The surface this binder covers lies on two helical stretches of a four-helix bundle protein from Hymenobacter sp. BRD67. One stretch runs from F17 to Q28 and mixes nonpolar side chains (F17, A20, V21, V24) with the positive charges of R18 and R22. The other runs from L44 to E56 and offers small residues (T48, S49, G51, A52) beside R45 and R55. Everything said here about structure or binding is computed; none of it has been measured.

The target's sequence: MVNCPGPKENILRNKSFRFAVRVVGVHQHLTTAKREYVLAKQLLRCGTSVGAMIREAEHAESKADFIHKLAIAQKEINEALYWLELLEATDYLTPPQAQSLRADATELLKLLISSLKTAKTVSRH

The binder is a 66-residue minibinder of three helices. In the starting model, helix 1 sets E5 and D9 against the target's R18, with Y6 and M10 on V21. Helix 2 brings R28 to Q28 and W31 to V24, H27 and Q28. Helix 3 lays Y48, V52 and M56 along the nonpolar strip, while E51 pairs with the target's R55.

The starting design, which is the first current lead: MTLEEYVEDMYVKQGLDEAAARRLARERVAWIERQLAELEAEDARQRYYREVLERMLEFNREYLAQ

The two are predicted to dock like this:
Amino acid sequence: MVNCPGPKENILRNKSFRFAVRVVGVHQHLTTAKREYVLAKQLLRCGTSVGAMIREAEHAESKADFIHKLAIAQKEINEALYWLELLEATDYLTPPQAQSLRADATELLKLLISSLKTAKTVSRH
Amino acid sequence: MTLEEYVEDMYVKQGLDEAAARRLARERVAWIERQLAELEAEDARQRYYREVLERMLEFNREYLAQ
């Protein structure tokens, strides 16, 4: 069975890694400059889980497993969007900082939704 | 990801001048080294996080060497 990533999976892999790098940088900022540890930990967990699950999906045992892993990645990116909104509302991130990160997260979310729709369509037809 | 993309995302887009960016890069190297030393158990997410840290370390060291 094929575990090779397709064109969308290459994009997901690359963009999720780039997002994870930014999340780590924000986590460093929050923990060292703002001394905020609790929300920062939550953002780090979900922000890196997105890429980890996308990577796991590349090695999925079945189409159903692939869909499941990407669905988890979708849940993780939605959680990241929530923590970013909360960090902005509590003034730990400035609006430009939060907006920039939310734009990246939203792009990933759209890619995940598209990939899931494609996988479910092929699976059901 | 390329070094140029990393520097753009992490330093240029943050509005840092060259001196400030290099100071932050040095601080980031030290910080990343501490994070890597503190990782004790690995599941898939922690392995991914370790990979992210290792790539960031490589990028910052390369940037500082220029």

Take helix 2 first. The binder's R28 hydrogen-bonds to the target's Q28, and its neighbor W31 packs against V24, H27 and Q28. Does R28S/W31N leave binding intact? No, it is predicted to impair binding severely, so the current lead stays. The model finds no reliable placement for the new side chains. A likely reason is that asparagine, small and polar, cannot replace tryptophan's broad nonpolar surface.

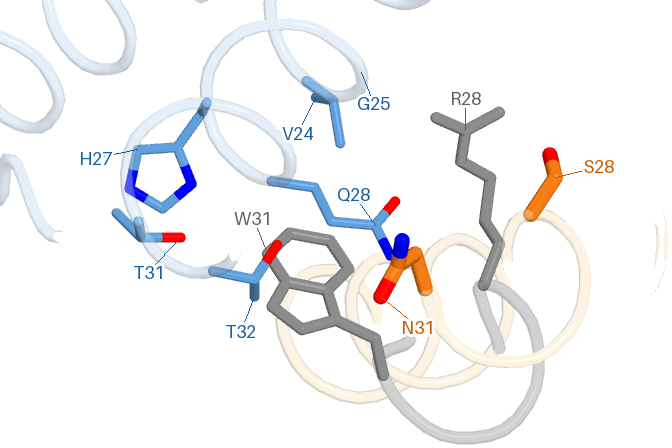
Close-up of R28S and W31N laid onto the earlier design's pose, with the old side chains gray, the new ones orange, and target residues including V24, H27 and Q28 blue. Throughout, dashed lines are the polar contacts of just the one model drawn; only those that persist from model to model count as bonds in the text.

On helix 1, M10 packs on the target's V21 and R22, while Y11 has no steady contact with the target. Please excuse the basic question, but what does M10E/Y11F do to affinity for the target? It raises it, by a large predicted margin, and the design becomes the current lead. F11 now packs on V26, H29, L93, Q97 and L101, and E10 grazes R22, P96, Q97 and S100. D9 moves its salt bridge from R18 to R22, and E5 loses its hold on R18. Phenylalanine, lacking tyrosine's hydroxyl, probably suits the nonpolar part of that patch, but the two replacements arrive together and cannot be credited separately.

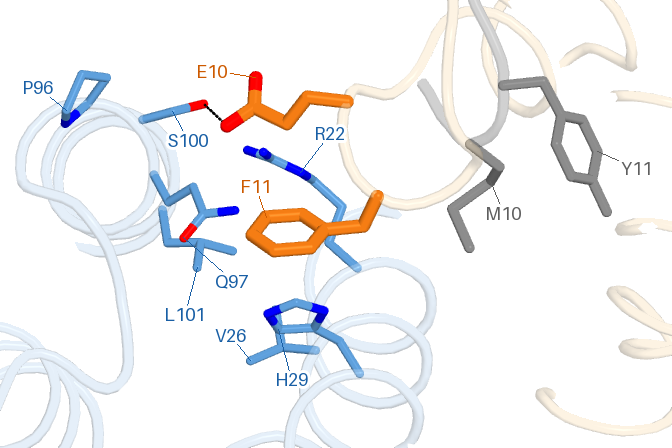
Close-up of M10E and Y11F, the old binder laid onto the new pose, with target residues including R22, V26, H29, L101 and S100.

E10 now lies lightly against R22, P96, Q97 and S100, and L53 on helix 3 just reaches the target's V24. Good or bad for binding: E10V/L53I? Bad, and by a wide predicted margin; neither replacement is kept. No dependable pose emerges, so there are no new contacts to read. Valine removes a negative charge from beside R22, which may be part of the cost, though L53I is not ruled out.

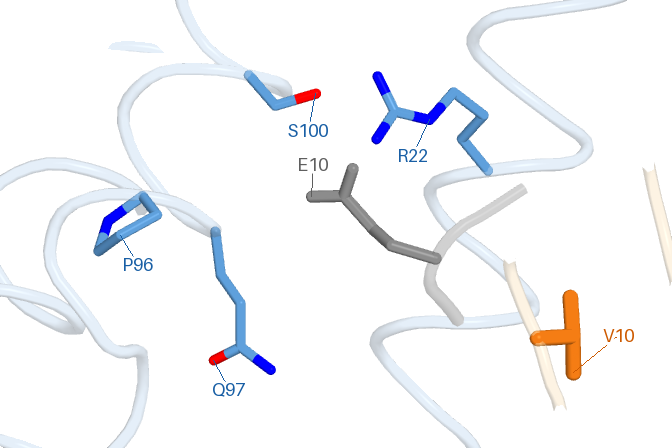
Close-up of E10V laid onto the earlier design's pose, with target residues R22, P96, Q97 and S100.

L3 and Q14 are both on helix 1, and neither has a steady contact with the target. What's the effect of L3I/Q14N on binding to the target? Positive, the prediction says: a plain gain, and the design becomes the current lead. I3 and N14 still make no steady contact. Around them, D9 returns its salt bridge to R18, K13 comes near that same arginine despite their like charges, and W31 packs on H27. These shifts do not clearly account for the gain.

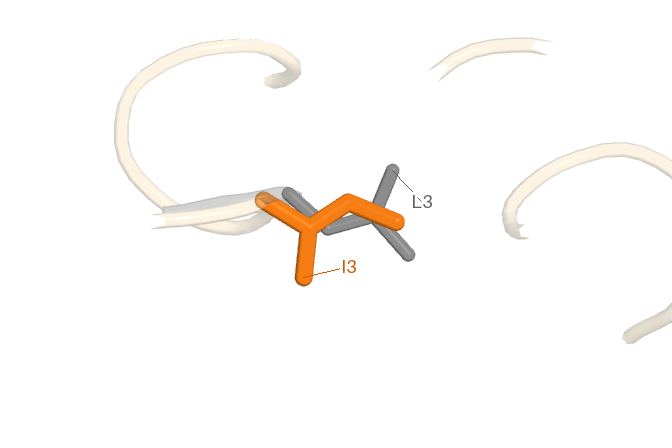
Close-up of L3I, with no target residue close enough to be drawn.

Helix 3 holds Y48, which packs on the target's F17, A20, T48, G51, A52 and R55, and V52, which packs on F17, A20 and V21. Does Y48H/V52T leave the binding affinity of the binder intact? No, predicted affinity drops sharply, and the current lead is unchanged. Neither new side chain can be placed with confidence. One likely factor is threonine's hydroxyl, a poor match for the nonpolar patch under V52.

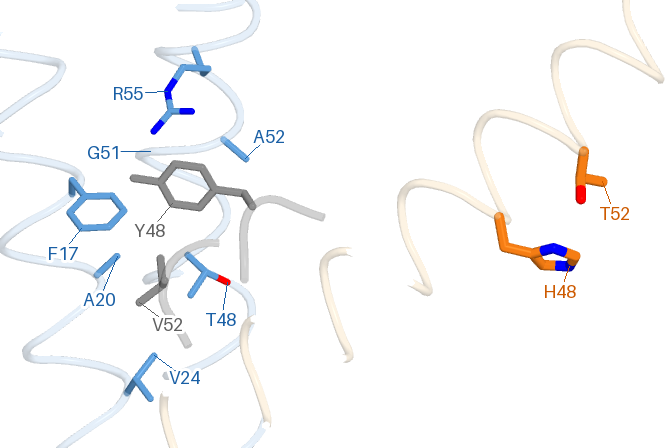
Close-up of Y48H and V52T laid onto the earlier design's pose, with target residues including F17, A20, T48, A52 and R55.

Y48, with its wide contact from F17 to R55, is replaced again, this time along with R28, which hydrogen-bonds to the target's Q28. Could you possibly give me your verdict on R28L/Y48N: a help, a hindrance, or neither for binding the target? A hindrance, and a large one by prediction, so the design is dropped. Again the modelled pose is too uncertain to show new contacts. Asparagine probably covers too little of the surface that tyrosine's ring fills, although leucine at 28 also gives up a side chain able to hydrogen-bond.

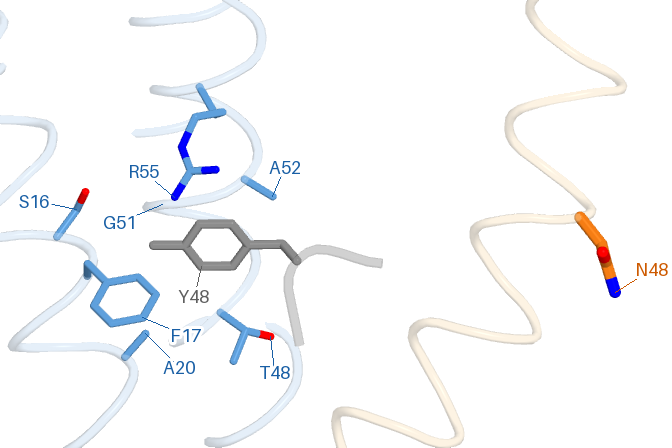
Close-up of Y48N laid onto the earlier design's pose, with target residues including F17, A20, T48, A52 and R55.

E42, in a loop, has no steady contact with the target; M56, on helix 3, packs on V21 and V24. Does E42D/M56V leave binding intact? Yes, essentially untouched in the prediction, and with no gain to carry forward the current lead stands. V56 keeps both valine contacts, and D42 remains free of the target. D9 swings its salt bridge over to R22, where E10 adds another as well as a hydrogen bond to S100, while W31 loses V24. Valine is nonpolar like methionine, which probably explains why it is tolerated.

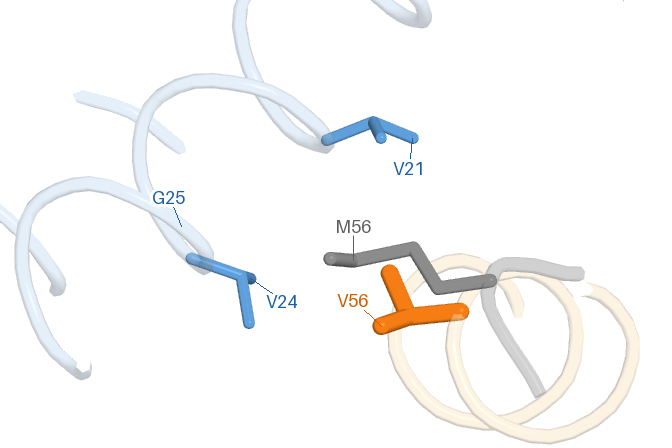
Close-up of M56V, with target residues V21, V24 and G25.

The same M56V now comes with a change at A30, a helix 2 residue that has no steady contact with the target. Please excuse the basic question, but what does A30E/M56V do to affinity for the target? It reduces it, by a large predicted margin, and the current lead remains. V56 holds V21 but not V24, which L53 now packs against. Since M56V is tolerated beside E42D, suspicion falls on A30E, yet E30 touches nothing on the target and the contacts do not say why it should hurt.

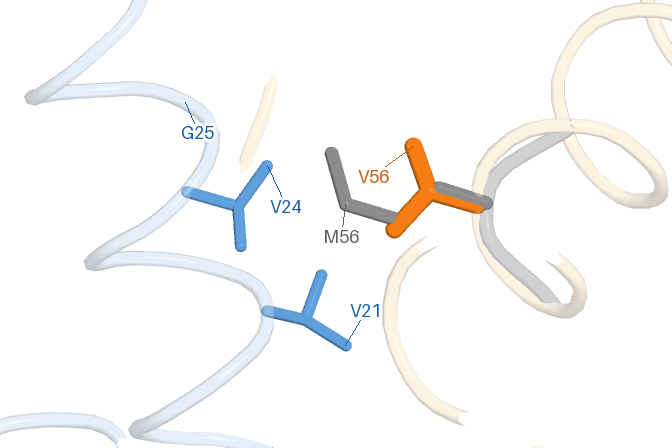
Close-up of M56V in the design that also carries A30E, with target residues V21, V24 and G25.

Helix 3 also carries R45, which packs on the target's own R45 and on T48 and S49, and L53, which only brushes V24. Good or bad for binding: R45G/L53E? Bad, with a large predicted loss, and the current lead is kept. The whole pose shifts, G45 and E53 have no steady contact, and W31 lets go of H27. Glycine tends to loosen a helix, which may contribute, but the pair cannot be pulled apart.

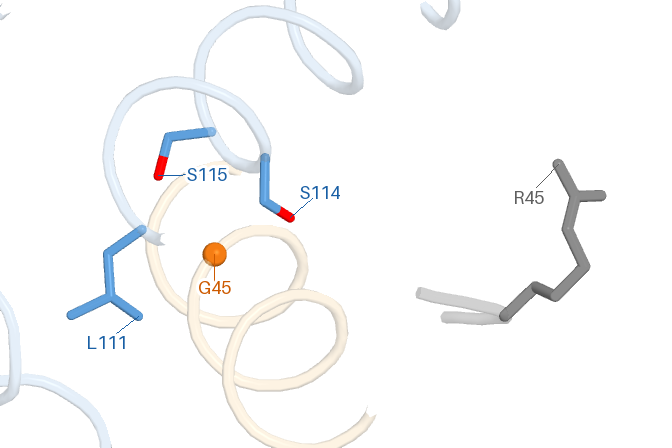
Close-up of R45G, the old binder laid onto the new pose, with target residues L111, S114 and S115.

I3 has no steady contact with the target, and E10 lightly meets V21, R22 and G25. What's the effect of I3L/E10M on binding to the target? Negative, and strongly so by prediction; the current lead keeps I3 and E10. M10 actually packs more firmly, on V21 and R22, while L3 still touches nothing. More contact does not mean a better prediction here, perhaps because methionine gives up the negative charge near R22.

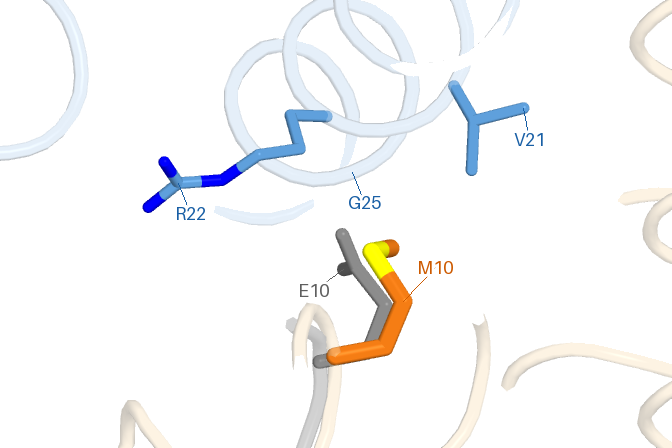
Close-up of E10M, with target residues V21, R22 and G25.

R28 hydrogen-bonds to the target's Q28, and the binder's R45 packs on the target's R45, T48 and S49. Does R28N/R45F leave the binding affinity of the binder intact? Yes, predicted affinity is about the same, so the current lead is not replaced. N28 keeps a hydrogen bond to Q28, and F45 only skims S49 and A52. Asparagine's ability to hydrogen-bond likely helps it stand in for arginine.

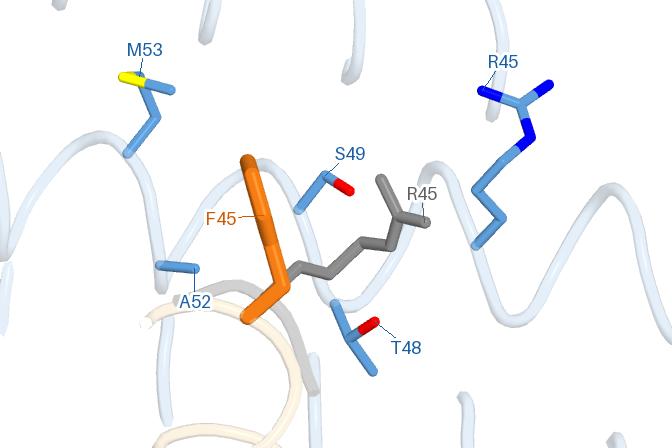
Close-up of R45F, with target residues R45, T48, S49, A52 and M53.

On helix 1, Y6 packs on V21; on helix 3, Y48 still spreads over F17, A20, T48, G51, A52 and R55. Could you possibly give me your verdict on Y6F/Y48S: a help, a hindrance, or neither for binding the target? A hindrance, with a large predicted loss, and neither replacement goes forward. F6 stays on V21, but S48 is left with one hydrogen bond to the backbone of the target's T48. M1's backbone gains a hydrogen bond to N14 and K13 a salt bridge to D104, while W31 loses H27 and the binder's R45 loses the target's R45 and S49. Serine is probably too small to fill tyrosine's place.

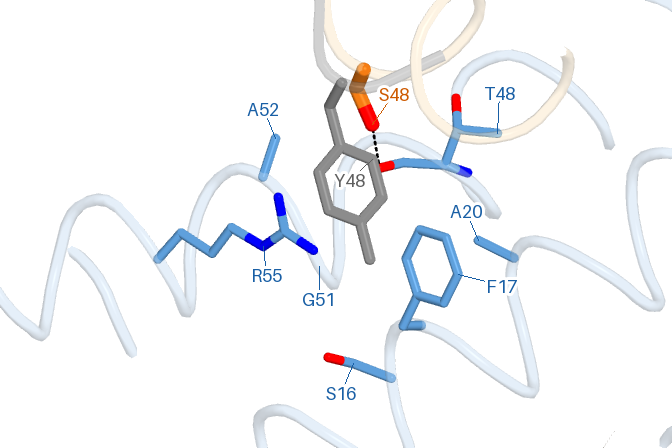
Close-up of Y48S, with target residues including F17, A20, T48, A52 and R55.

E10 makes its light contact with V21, R22 and G25, and M56 packs on V21 and V24. Does E10W/M56R leave binding intact? No, it is predicted to impair binding badly, and the current lead holds. The model cannot settle on a pose, so the new contacts are unknown. Arginine's charge is likely unwelcome against two valines, though the tryptophan may matter just as much.

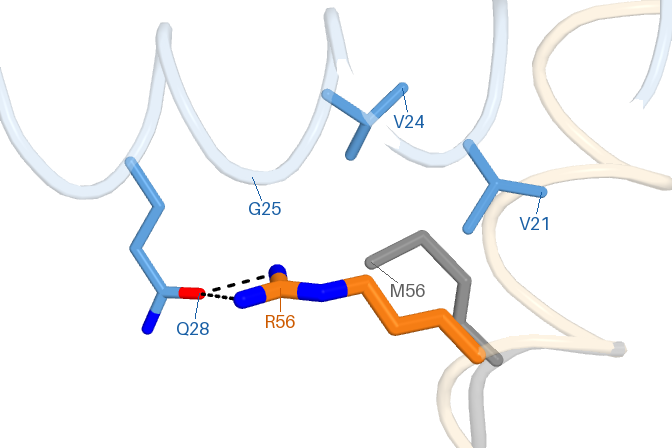
Close-up of M56R, with target residues V21, V24, G25 and Q28.

E5 packs on R18 and forms a salt bridge with it, and E10 rests lightly near R22. Please excuse the basic question, but what does E5Y/E10F do to affinity for the target? It reduces it, with a large predicted drop, so both glutamates stay in the current lead. Y5 has no steady contact, whereas F10 packs on V26, L93 and L101 and F11 adds H29 and Q97. The new nonpolar packing evidently does not compensate, perhaps because two negative charges facing arginines are gone.

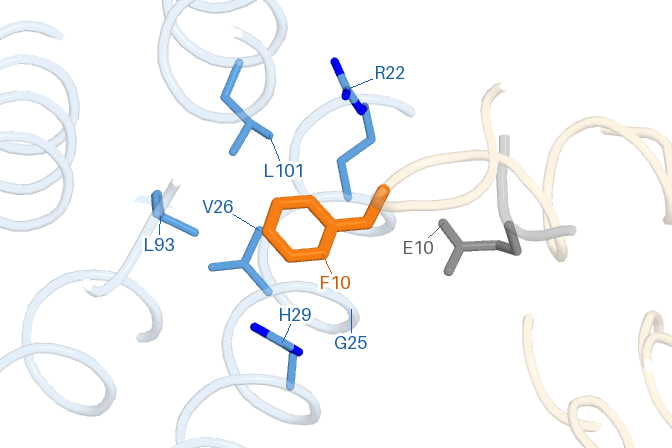
Close-up of E10F, the old binder laid onto the new pose, with target residues including R22, V26, H29, L93 and L101.

D9 forms a salt bridge with R18 and packs on R22, while M56 sits on V21 and V24. Good or bad for binding: D9E/M56Y? Bad, by a large predicted margin, and the current lead is untouched. No trustworthy pose shows what either side chain does. Glutamate keeps the negative charge, so loss of charge is not the explanation; tyrosine's extra bulk at 56 is one possibility.

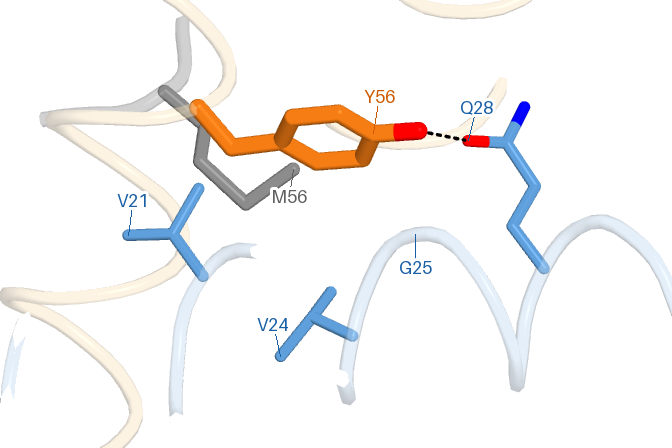
Close-up of M56Y, with target residues V21, V24, G25 and Q28.

E27, on helix 2, just meets Q28, and V52 packs on F17, A20 and V21. What's the effect of E27Q/V52A on binding to the target? Negative, and heavily so in the prediction; V52 and E27 remain. Q27 meets Q28 as lightly as before, but A52 keeps only F17. W31 also loses H27, and the binder's R45 loses the target's R45 and S49. Alanine is probably too short to cover what valine covers.

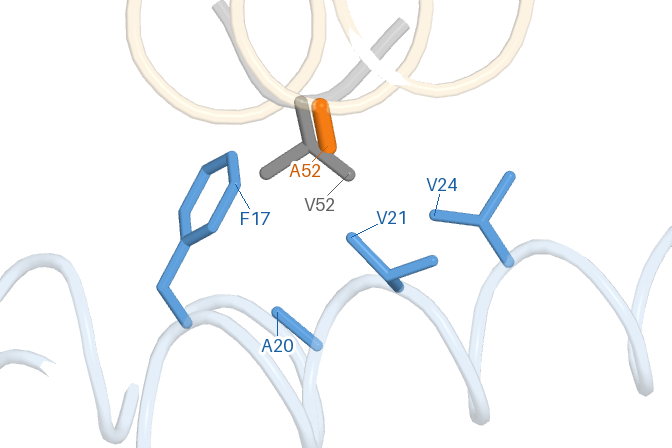
Close-up of V52A, with target residues F17, A20, V21 and V24.

The binder's R45 packs on the target's R45, T48 and S49, and E51 packs on F17 while pairing with the target's R55. Does R45K/E51R leave the binding affinity of the binder intact? No, predicted affinity drops steeply, and the current lead stays as it is. K45 merely skims S49, A52 and M53, and R51 only grazes F17. The likelier cost is at 51, where a positive side chain cannot form a salt bridge with R55.

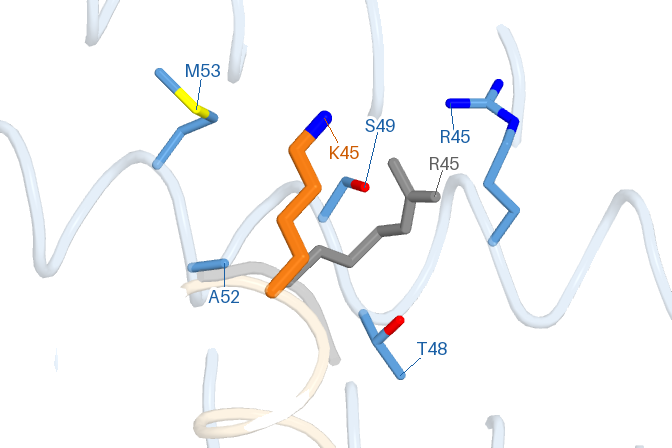
Close-up of R45K, with target residues R45, T48, S49, A52 and M53.

E5 holds R18 by packing and a salt bridge, and Y48 covers F17, A20, T48, G51, A52 and R55. Could you possibly give me your verdict on E5R/Y48T: a help, a hindrance, or neither for binding the target? A hindrance, and a large one by prediction, so the current lead survives. R5 still packs on R18, but now as like charge against like, which probably repels. T48 reaches only the target's T48 and A52, and the two losses cannot be weighed separately.

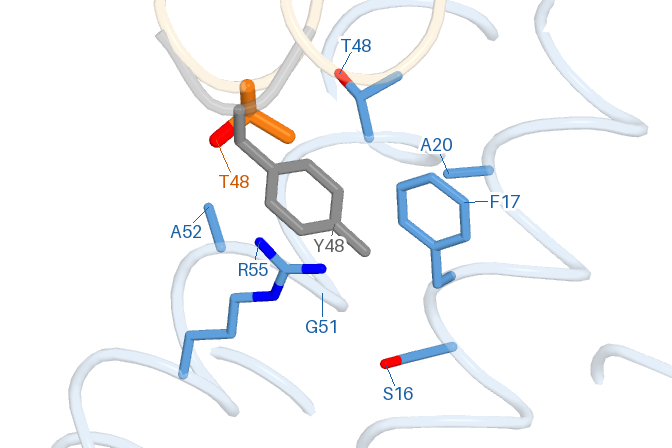
Close-up of Y48T, with target residues including F17, A20, T48, A52 and R55.

D9 is salt-bridged to R18 and packs on R22, and L53 brushes V24. Does D9M/L53F leave binding intact? No, the prediction is a severe loss, and the design is not adopted. M9 packs on R18, V21 and R22, and F53 packs on V24, yet the added contact does not rescue it. Uncharged methionine cannot form the salt bridge to R18, a likely part of the cost.

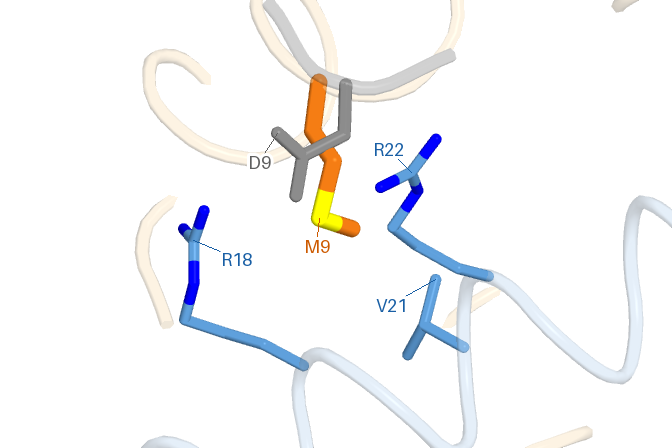
Close-up of D9M, with target residues R18, V21 and R22.

The best design overall is therefore the current lead that carries M10E/Y11F and L3I/Q14N. It is predicted to be far better than the starting design, and its modelled interface is confident.

The final design: MTIEEYVEDEFVKNGLDEAAARRLARERVAWIERQLAELEAEDARQRYYREVLERMLEFNREYLAQ

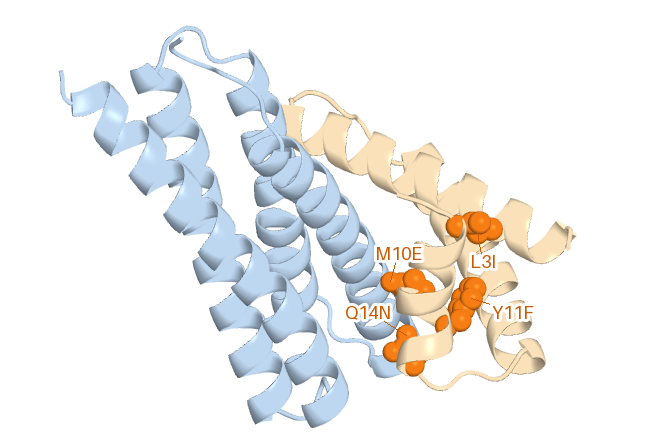
The whole final complex, target pale blue and binder pale orange, with the side chains that differ from the start shown as orange spheres.

What does this target want from a binder? The predictions favor negative charge on helix 1, facing R18 and R22: E5, D9 and E10. Every nonpolar residue tried at 10 in place of glutamate falls far behind, even when it packs well, though always with a partner. At 9, even glutamate fares badly in its pair, so aspartate is the safer choice. F11 comes with the largest gain, but shares it with E10.

On helix 3, they favor a large aromatic at 48, where histidine, asparagine, serine and threonine all appear in designs that lose heavily, and valine at 52, where threonine and alanine do too. Position 56 seems to want a nonpolar side chain of modest size: methionine or valine, rather than arginine or tyrosine. E51 suits the target's R55. Position 45 may be more forgiving, since phenylalanine is tolerated there, though glycine and lysine both sit in designs that lose.

On helix 2, W31 is best kept, and position 28 seems to need a hydrogen bond to Q28, from arginine or asparagine. What to avoid is positive charge facing the target's arginines, small or polar stand-ins on the nonpolar strip, and the assumption that more contact means a better predicted affinity. Because the replacements come in pairs, most of these lessons are strong hints rather than isolated effects.